Scientist: The target is a bacterial diaminobutyrate--2-oxoglutarate transaminase, possibly one domain of it: MAAGLATLRFIKEQELPERARLLGERLQHRLDALADRQDCIGDVRGLGLMVGVEIVDGREQPDRLGHIPASPRLAAQIQQECLKCGLILEVGGRHSSVIRFLPPLIITEEQVDEIIDRFSEAVQAAREALSC

The starting binder is a nanobody: QVQLQESGGGLVQAGGSLRLSCKASGITLDDILVTWYRQAPGKERELVALIRDEAYIQTVDSVKGRFTISRDNVQNTVYLEMNNLKPEDTAVYYCNALDLDDFEKYWGQGTQVTVSS

The two are predicted to dock like this:
């Protein structure tokens, strides 16, 4: 067996689960920090690199159960602003208000940071565009 | 409504095998990530294995080579095949589904696995 092939297989087999866990923790941590700064982010949830971000109407008061209404209009604007900077994210959920982060397992730490930087800029631009 | 039903647990001697099933209803396997967790008495719930599809499978080191996770889209069921079972594998096993559309989570009721020495 060639040494190069065995080394590549070993690295891939040992690294992918741990990389996904570590990168997922980084992604979610960065998104949680953004949620603390942007009241239009109502929830961040998921597992590993599979993360959903629920977009809410930050101008509305919570209802009696503490829920802030979903904002599909703002979610759609965020998606458009993401697209303008080369970030393709889908919107899901019953109210079309959940931004879906499903990056590939081979994503790098630098790419995770870039995704969040672009997403953060897109959120700000979308809020400015809709005056909310 | 999304429901998960675990089955296949029971009492088995060390070195034995069991196959756990997690049957989903109200959602298809293509739309979820399924994770098996276990919780031994007095311990925290811990991840054991997960599957999204045939190209996205993870198994923790403590059970690697002994447990295999798989899915059957026709039966809408995820399996955990457990071989060479050890007393330390004794726990309640739970399946969890993460909906990849809205990222809500759903839990089954759990199934007991007891491995006698």
């Amino acid at each position: 067996m060639a040494a190069g092939l065995a080394t590549l297989r070993f690295i891939k087999e040992q690294e992918l689960p741990e990389r996904a866990r570590l990168l997922g923790e980084r992604l979610q941590h960065r998104l949680d920090a953004l949620a603390d700064r942007q009241d239009c982010i109502g929830d961040v949830r998921g597992l590993g690199l599979m993360v959903g971000v629920e977009i809410v109407d930050g101008r509305e008061q919570p209802d009696r159960l503490g829920h802030i209404p979903a904002s599909p209009r703002l979610a759609a604007q965020i998606q458009q602003e993401c697209l303008k900077c080369g970030l393709i994210l889908e919107v899901g959920g019953r109210h079309s208000s959940v931004i879906r982060f499903l990056p590939p397992l081979i994503i790098t730490e630098e790419q995770v940071d870039e995704i969040i930087d672009r997403f953060s800029e897109a959120v700000q631009a979308a809020r400015e565009a809709l005056s909310c | 409504q999304v429901q998960l039903q675990e089955s296949g647990g029971g009492l088995v001697q060390a070195g034995g095998s069991l196959r756990l099933s997690c049957k989903a209803s109200g959602i298809t396997l293509d739309d979820i990530l399924v994770t098996w967790y276990r919780q031994a008495p007095g311990k925290e719930r811990e991840l054991v294995a997960l599957i999204r599809d045939e190209a996205y499978i993870q198994t923790v080191d403590s059970v690697k080579g002994r447990f295999t996770i798989s899915r059957d889209n026709v039966q809408n069921t995820v399996y955990l095949e457990m071989n060479n079972l050890k007393p330390e594998d004794t726990a309640v096993y739970y399946c969890n589904a993460l909906d990849l559309d809205d990222f809500e989570k759903y839990w089954g009721q759990g199934t007991q696995v007891t491995v006698s020495s």

Where does it sit?

Colleague: On the target's strand residues R45–L47, M50–G52, V98 and R100, and neighboring loops including G93 and L102–L105. CDR3 makes most of the contacts. Numbering is sequential along each chain, with no antibody scheme. All structures and outcomes here come from computation, not from measurement.

Scientist: Call the best design so far the parent. What does the binder replacement F103→V do?

Colleague: F103 lies against target R45, M50, V51, G52, R100 and L102, and hydrogen-bonds to R45 through its backbone. Valine is predicted to be very harmful, leaving no reliable placement. It is probably too small to cover that surface.

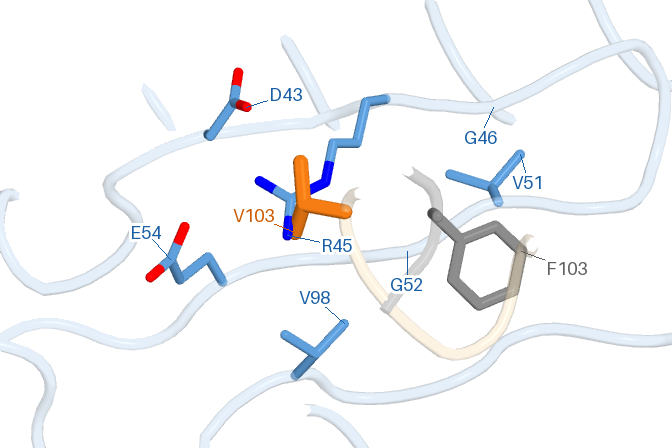
F103→V overlaid on the parent's pose near target R45, V51 and G52, with the old side chain gray, the new orange and the target blue. These views use one predicted model apiece and draw its polar contacts as dashes; the description keeps to bonds found in a majority of the models.

Scientist: What about L33→F, Y56→I, L100→W and E104→I together?

Colleague: L33, Y56 and L100 all touch target M50, while E104 forms a salt bridge with target R45. This variant is far inferior by the score, and its position is uncertain. Crowding around M50 or losing the bridge could be responsible.

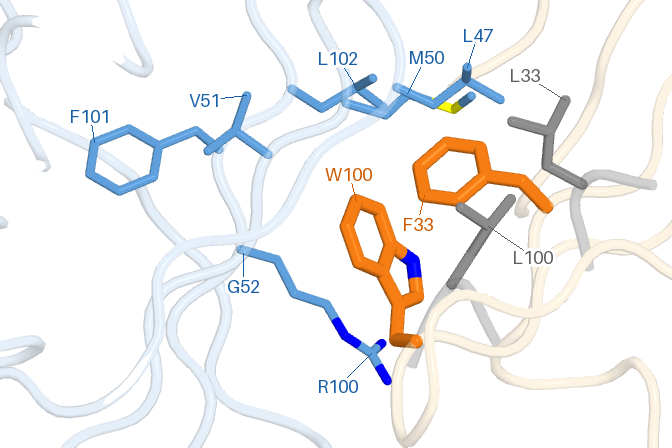
L100→W and L33→F beside target L47, M50 and R100.

Scientist: And T28→I, R52→Y, Q58→E and K105→Q?

Colleague: T28 has no lasting contact. On the target, R52 grazes M50 and L102, Q58 meets P17, and K105 hydrogen-bonds to the G46 backbone. The set is predicted to be very harmful. No dependable complex emerges, and no single replacement can be blamed.

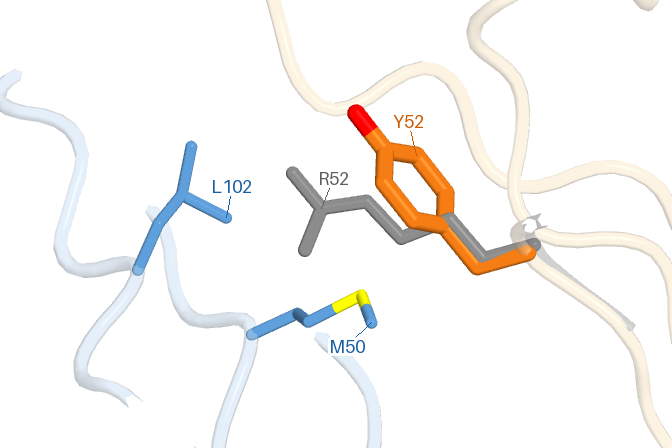
R52→Y overlaid on the parent's pose near target M50 and L102.

Scientist: How does T59→Y fare?

Colleague: T59, in CDR2, makes no consistent target contact. The replacement is predicted to be harmless but brings no gain, so the parent stays. Tyrosine finds no regular partner either.

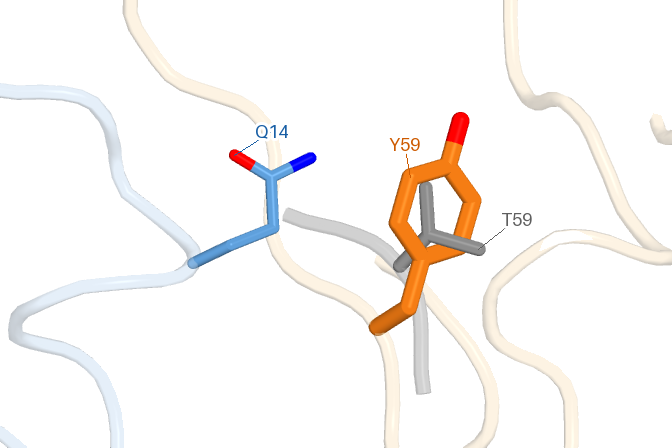
T59→Y with target Q14.

Scientist: Suppose CDR3 takes L100→V, D102→P, E104→P and K105→L.

Colleague: These residues hydrogen-bond or pair with target R100, R45 and G46. By the score the variant is far inferior, with no trustworthy binding mode. Prolines restrict the backbone and lack its amide hydrogen, so they may disrupt the loop, though their effect isn't isolated.

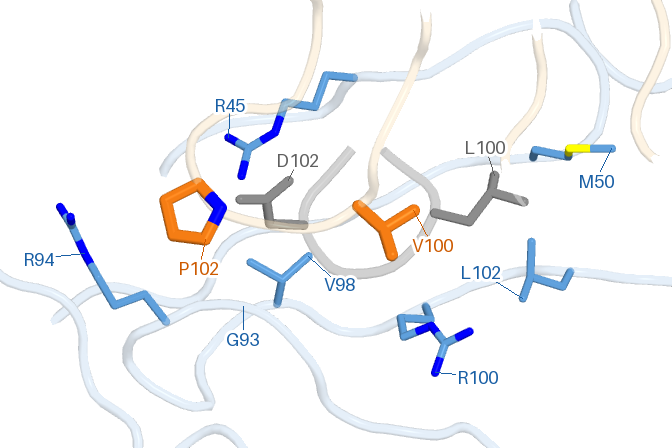
L100→V and D102→P overlaid on the parent's pose near target R45, M50 and R100.

Scientist: What comes of L50→M, Q58→E, N96→V and D101→N?

Colleague: L50 brushes target L47, Q58 rests on target P17, and N96 has no stable contact. D101 touches target G92 and hydrogen-bonds to the G93 backbone. The combination is superior by the score and becomes the parent. Binder M50 now sits against target L47, while N101 keeps only the backbone-to-backbone bond with G93. Better hydrophobic contact may contribute, but the credit belongs to the group.

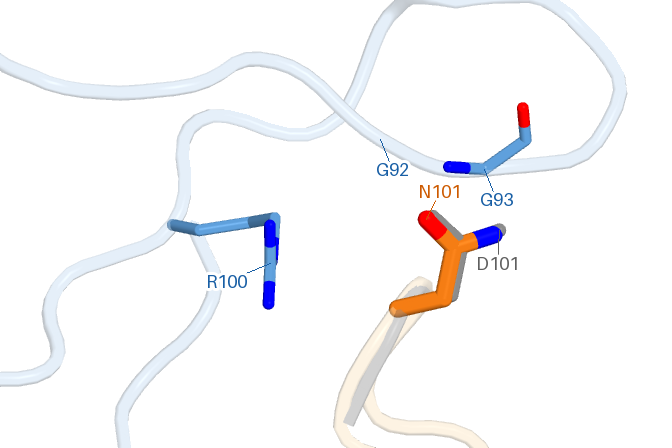
D101→N beside target G92, G93 and R100.

Scientist: What happens with T35→W?

Colleague: T35, in CDR1, only skims target L47. Tryptophan is predicted to be very harmful, and the binder cannot be placed with confidence. There is probably no room for so large a ring.

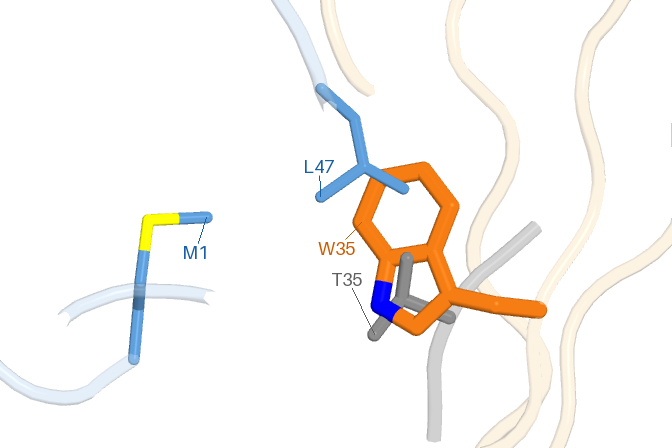
T35→W near target M1 and L47.

Scientist: And L98→F?

Colleague: L98, in CDR3, nestles against target G46 and L47. The variant is far inferior by the score and lacks a credible docked position. Phenylalanine is hydrophobic too, so its size or shape is the likely problem.

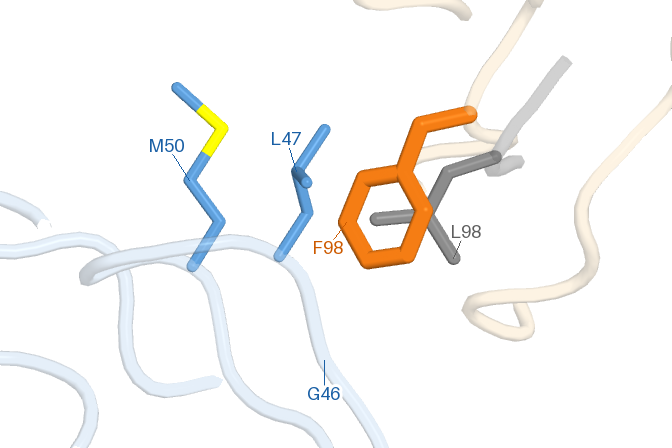
L98→F beside target G46, L47 and M50.

Scientist: How about Y56→P, E58→Q, N101→D and D102→E?

Colleague: On the target, Y56 covers M50 and L105, E58 touches P17, N101 bonds to G93, and the D102 backbone bonds to R45. Together the replacements are predicted to be harmful. E102 gains salt bridges with target R45 and R94, but P56 loses the tyrosine's contacts and binder R52 approaches the like-charged target R100. Those costs may outweigh the new bridges.

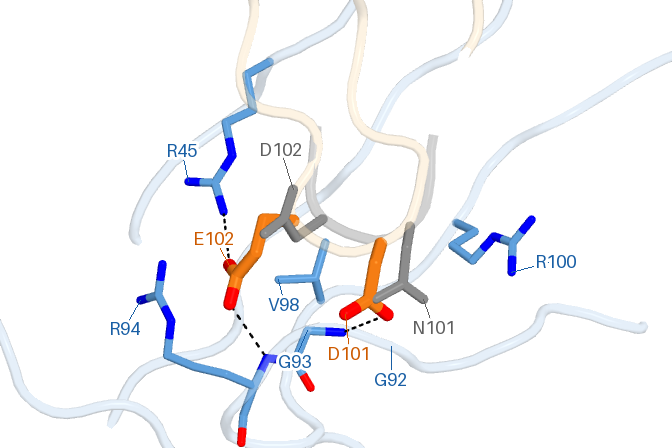
D102→E and N101→D near target R45, G93 and R94.

Scientist: What does E104→T do alone?

Colleague: E104 pairs with target R45. The variant is inferior by the score. Short, neutral threonine hardly reaches the arginine, and new contacts from E58 and D61 to target L105 and E15 apparently don't compensate. That suggests the salt bridge matters.

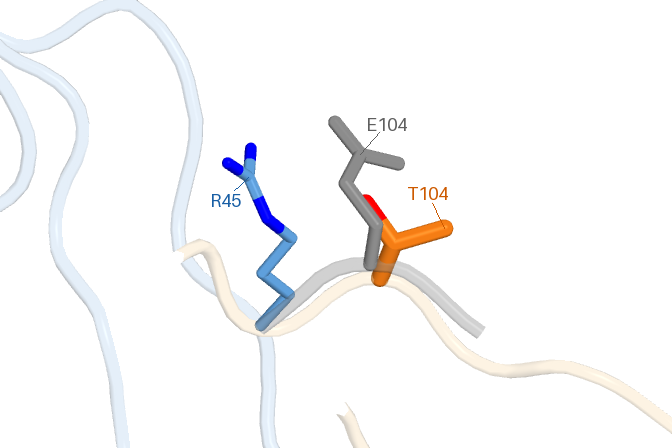
E104→T beside target R45.

Scientist: And R52→S, in CDR2?

Colleague: R52 leans on target M50 in this parent. Serine is predicted to be harmful. The binder shifts, S52 just grazes target L5, and contacts from Y56 to target M50 and L105 and from L98 to target G46 vanish. The long arginine may help hold the orientation.

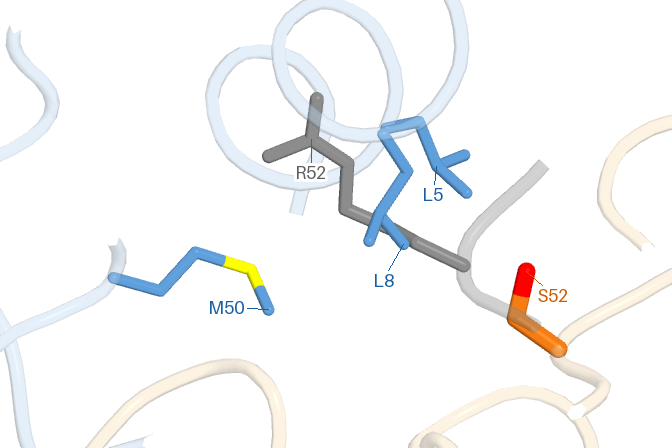
R52→S with target L5, L8 and M50.

Scientist: What of R52→I, I57→Y, N101→S and F103→Q?

Colleague: On the target, R52 contacts M50, I57 brushes P17, N101 bonds to G93, and F103 covers the patch around V51. The score rates this variant far inferior, with no convincing complex. Losing the F103 ring is a plausible cause, given the valine result, but the other replacements could contribute.

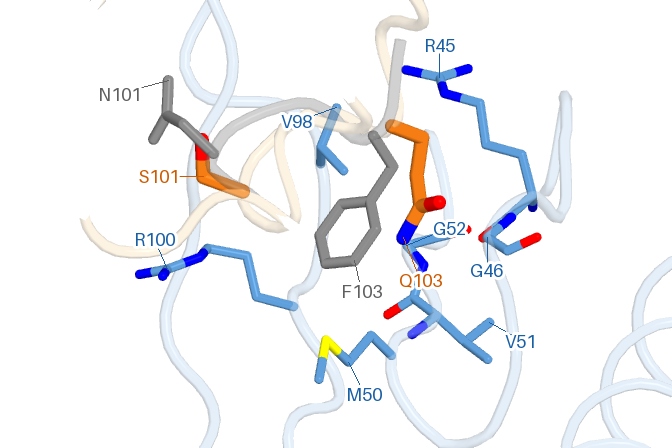
F103→Q and N101→S overlaid on the parent's pose near target R45, V51 and R100.

Scientist: How does T35→P compare?

Colleague: The threonine has only that light contact with target L47. Proline is predicted to be helpful and is carried forward. It makes fuller contact with L47, so a compact nonpolar ring seems to fit where tryptophan does not.

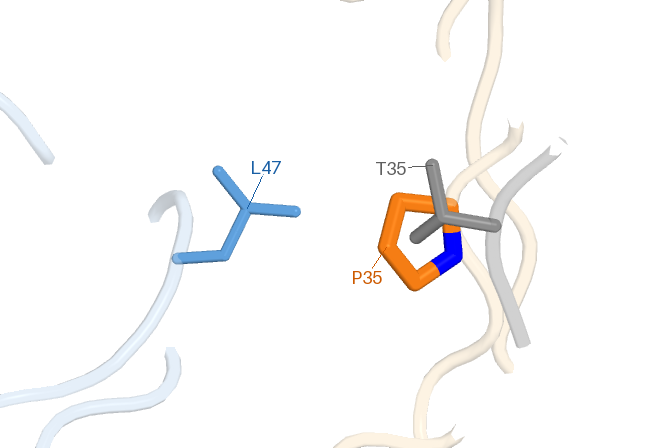
T35→P beside target L47.

Scientist: What about K105→Q by itself?

Colleague: K105 now scarcely touches target G46. This variant is far superior by the score and becomes the parent. Q105 hydrogen-bonds to the G46 backbone and lies against target L47. The binder shifts: D31 pairs with target R100, and framework Y37 and L47 meet target L47 and L105, respectively. Binder L33, P35 and M50 leave target L47. A neutral amide may suit this partly hydrophobic spot better than a charge. The earlier setback involving K105→Q therefore probably reflects its companions or the different parent.

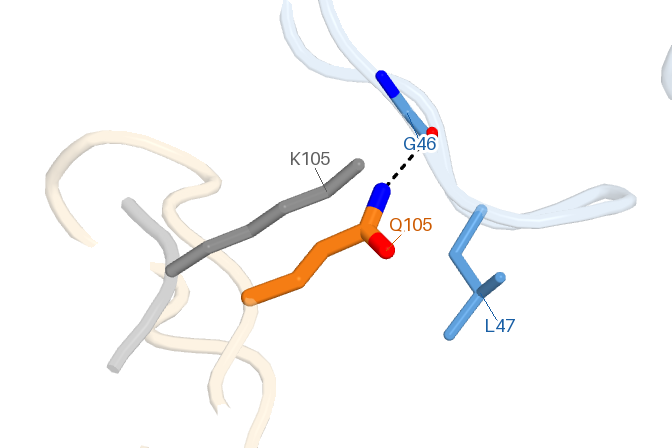
K105→Q beside target G46 and L47.

Scientist: And D102→F?

Colleague: D102 hydrogen-bonds to target R45 through its backbone. The replacement is predicted to be harmful. F102 keeps that bond and adds contact with target R94, so the contacts don't explain the decline. Perhaps a negative charge is preferable near these arginines.

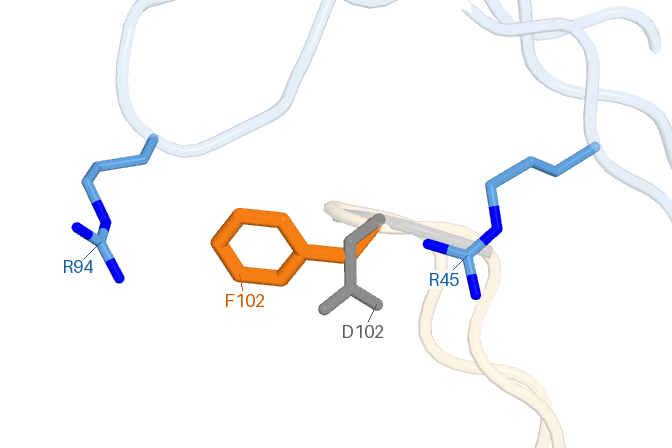
D102→F near target R45 and R94.

Scientist: What does F103→E give?

Colleague: The ring sits among target R45, M50, V51, G52, V98 and R100. Glutamate is far inferior by the score, leaving the placement unresolved. Despite the nearby arginines, this site seems to need a broad nonpolar side chain.

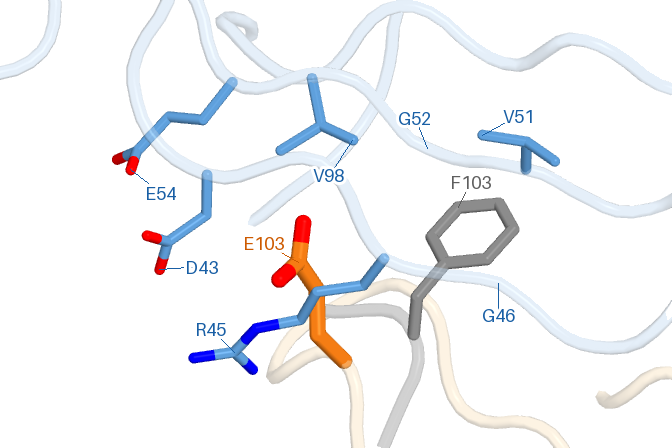
F103→E overlaid on the parent's pose near target R45, V51 and V98.

Scientist: Which design is best overall?

Colleague: The one carrying T35→P, L50→M, Q58→E, N96→V, D101→N and K105→Q. It is far superior to the start by the score, with a confidently predicted interface: QVQLQESGGGLVQAGGSLRLSCKASGITLDDILVPWYRQAPGKERELVAMIRDEAYIETVDSVKGRFTISRDNVQNTVYLEMNNLKPEDTAVYYCVALDLNDFEQYWGQGTQVTVSS

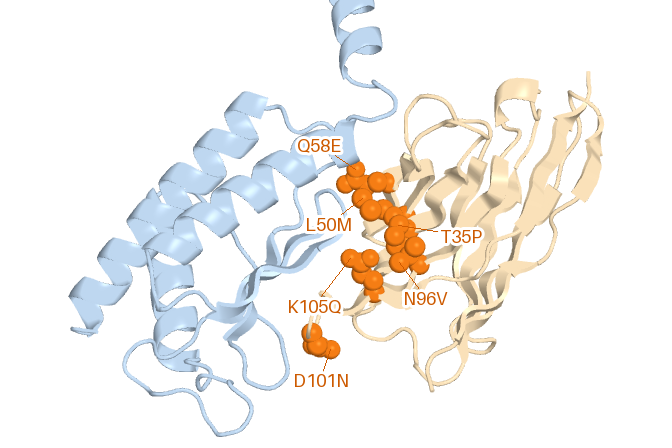
The final complex, with the target pale blue, the binder pale orange and side chains differing from the start as orange spheres.

Scientist: So what does this target want from a binder?

Colleague: The predictions favor a CDR3 with aromatic F103 on the patch around target V51, acidic E104 against target R45, and neutral Q105 bonding to the target G46 backbone. Binder positions 100–102 add hydrogen bonds to target R100, G93 and R45, with aspartate preferred over phenylalanine at 102.

Around target L47 and M50, they favor modestly sized hydrophobic residues such as L98, supported by framework Y37 and W107, with compact proline at binder position 35. They also favor keeping the long R52, which ends up paired with target E90. They disfavor small or charged residues at 103, losing the charge at 104, and bulky aromatics at 35 or 98.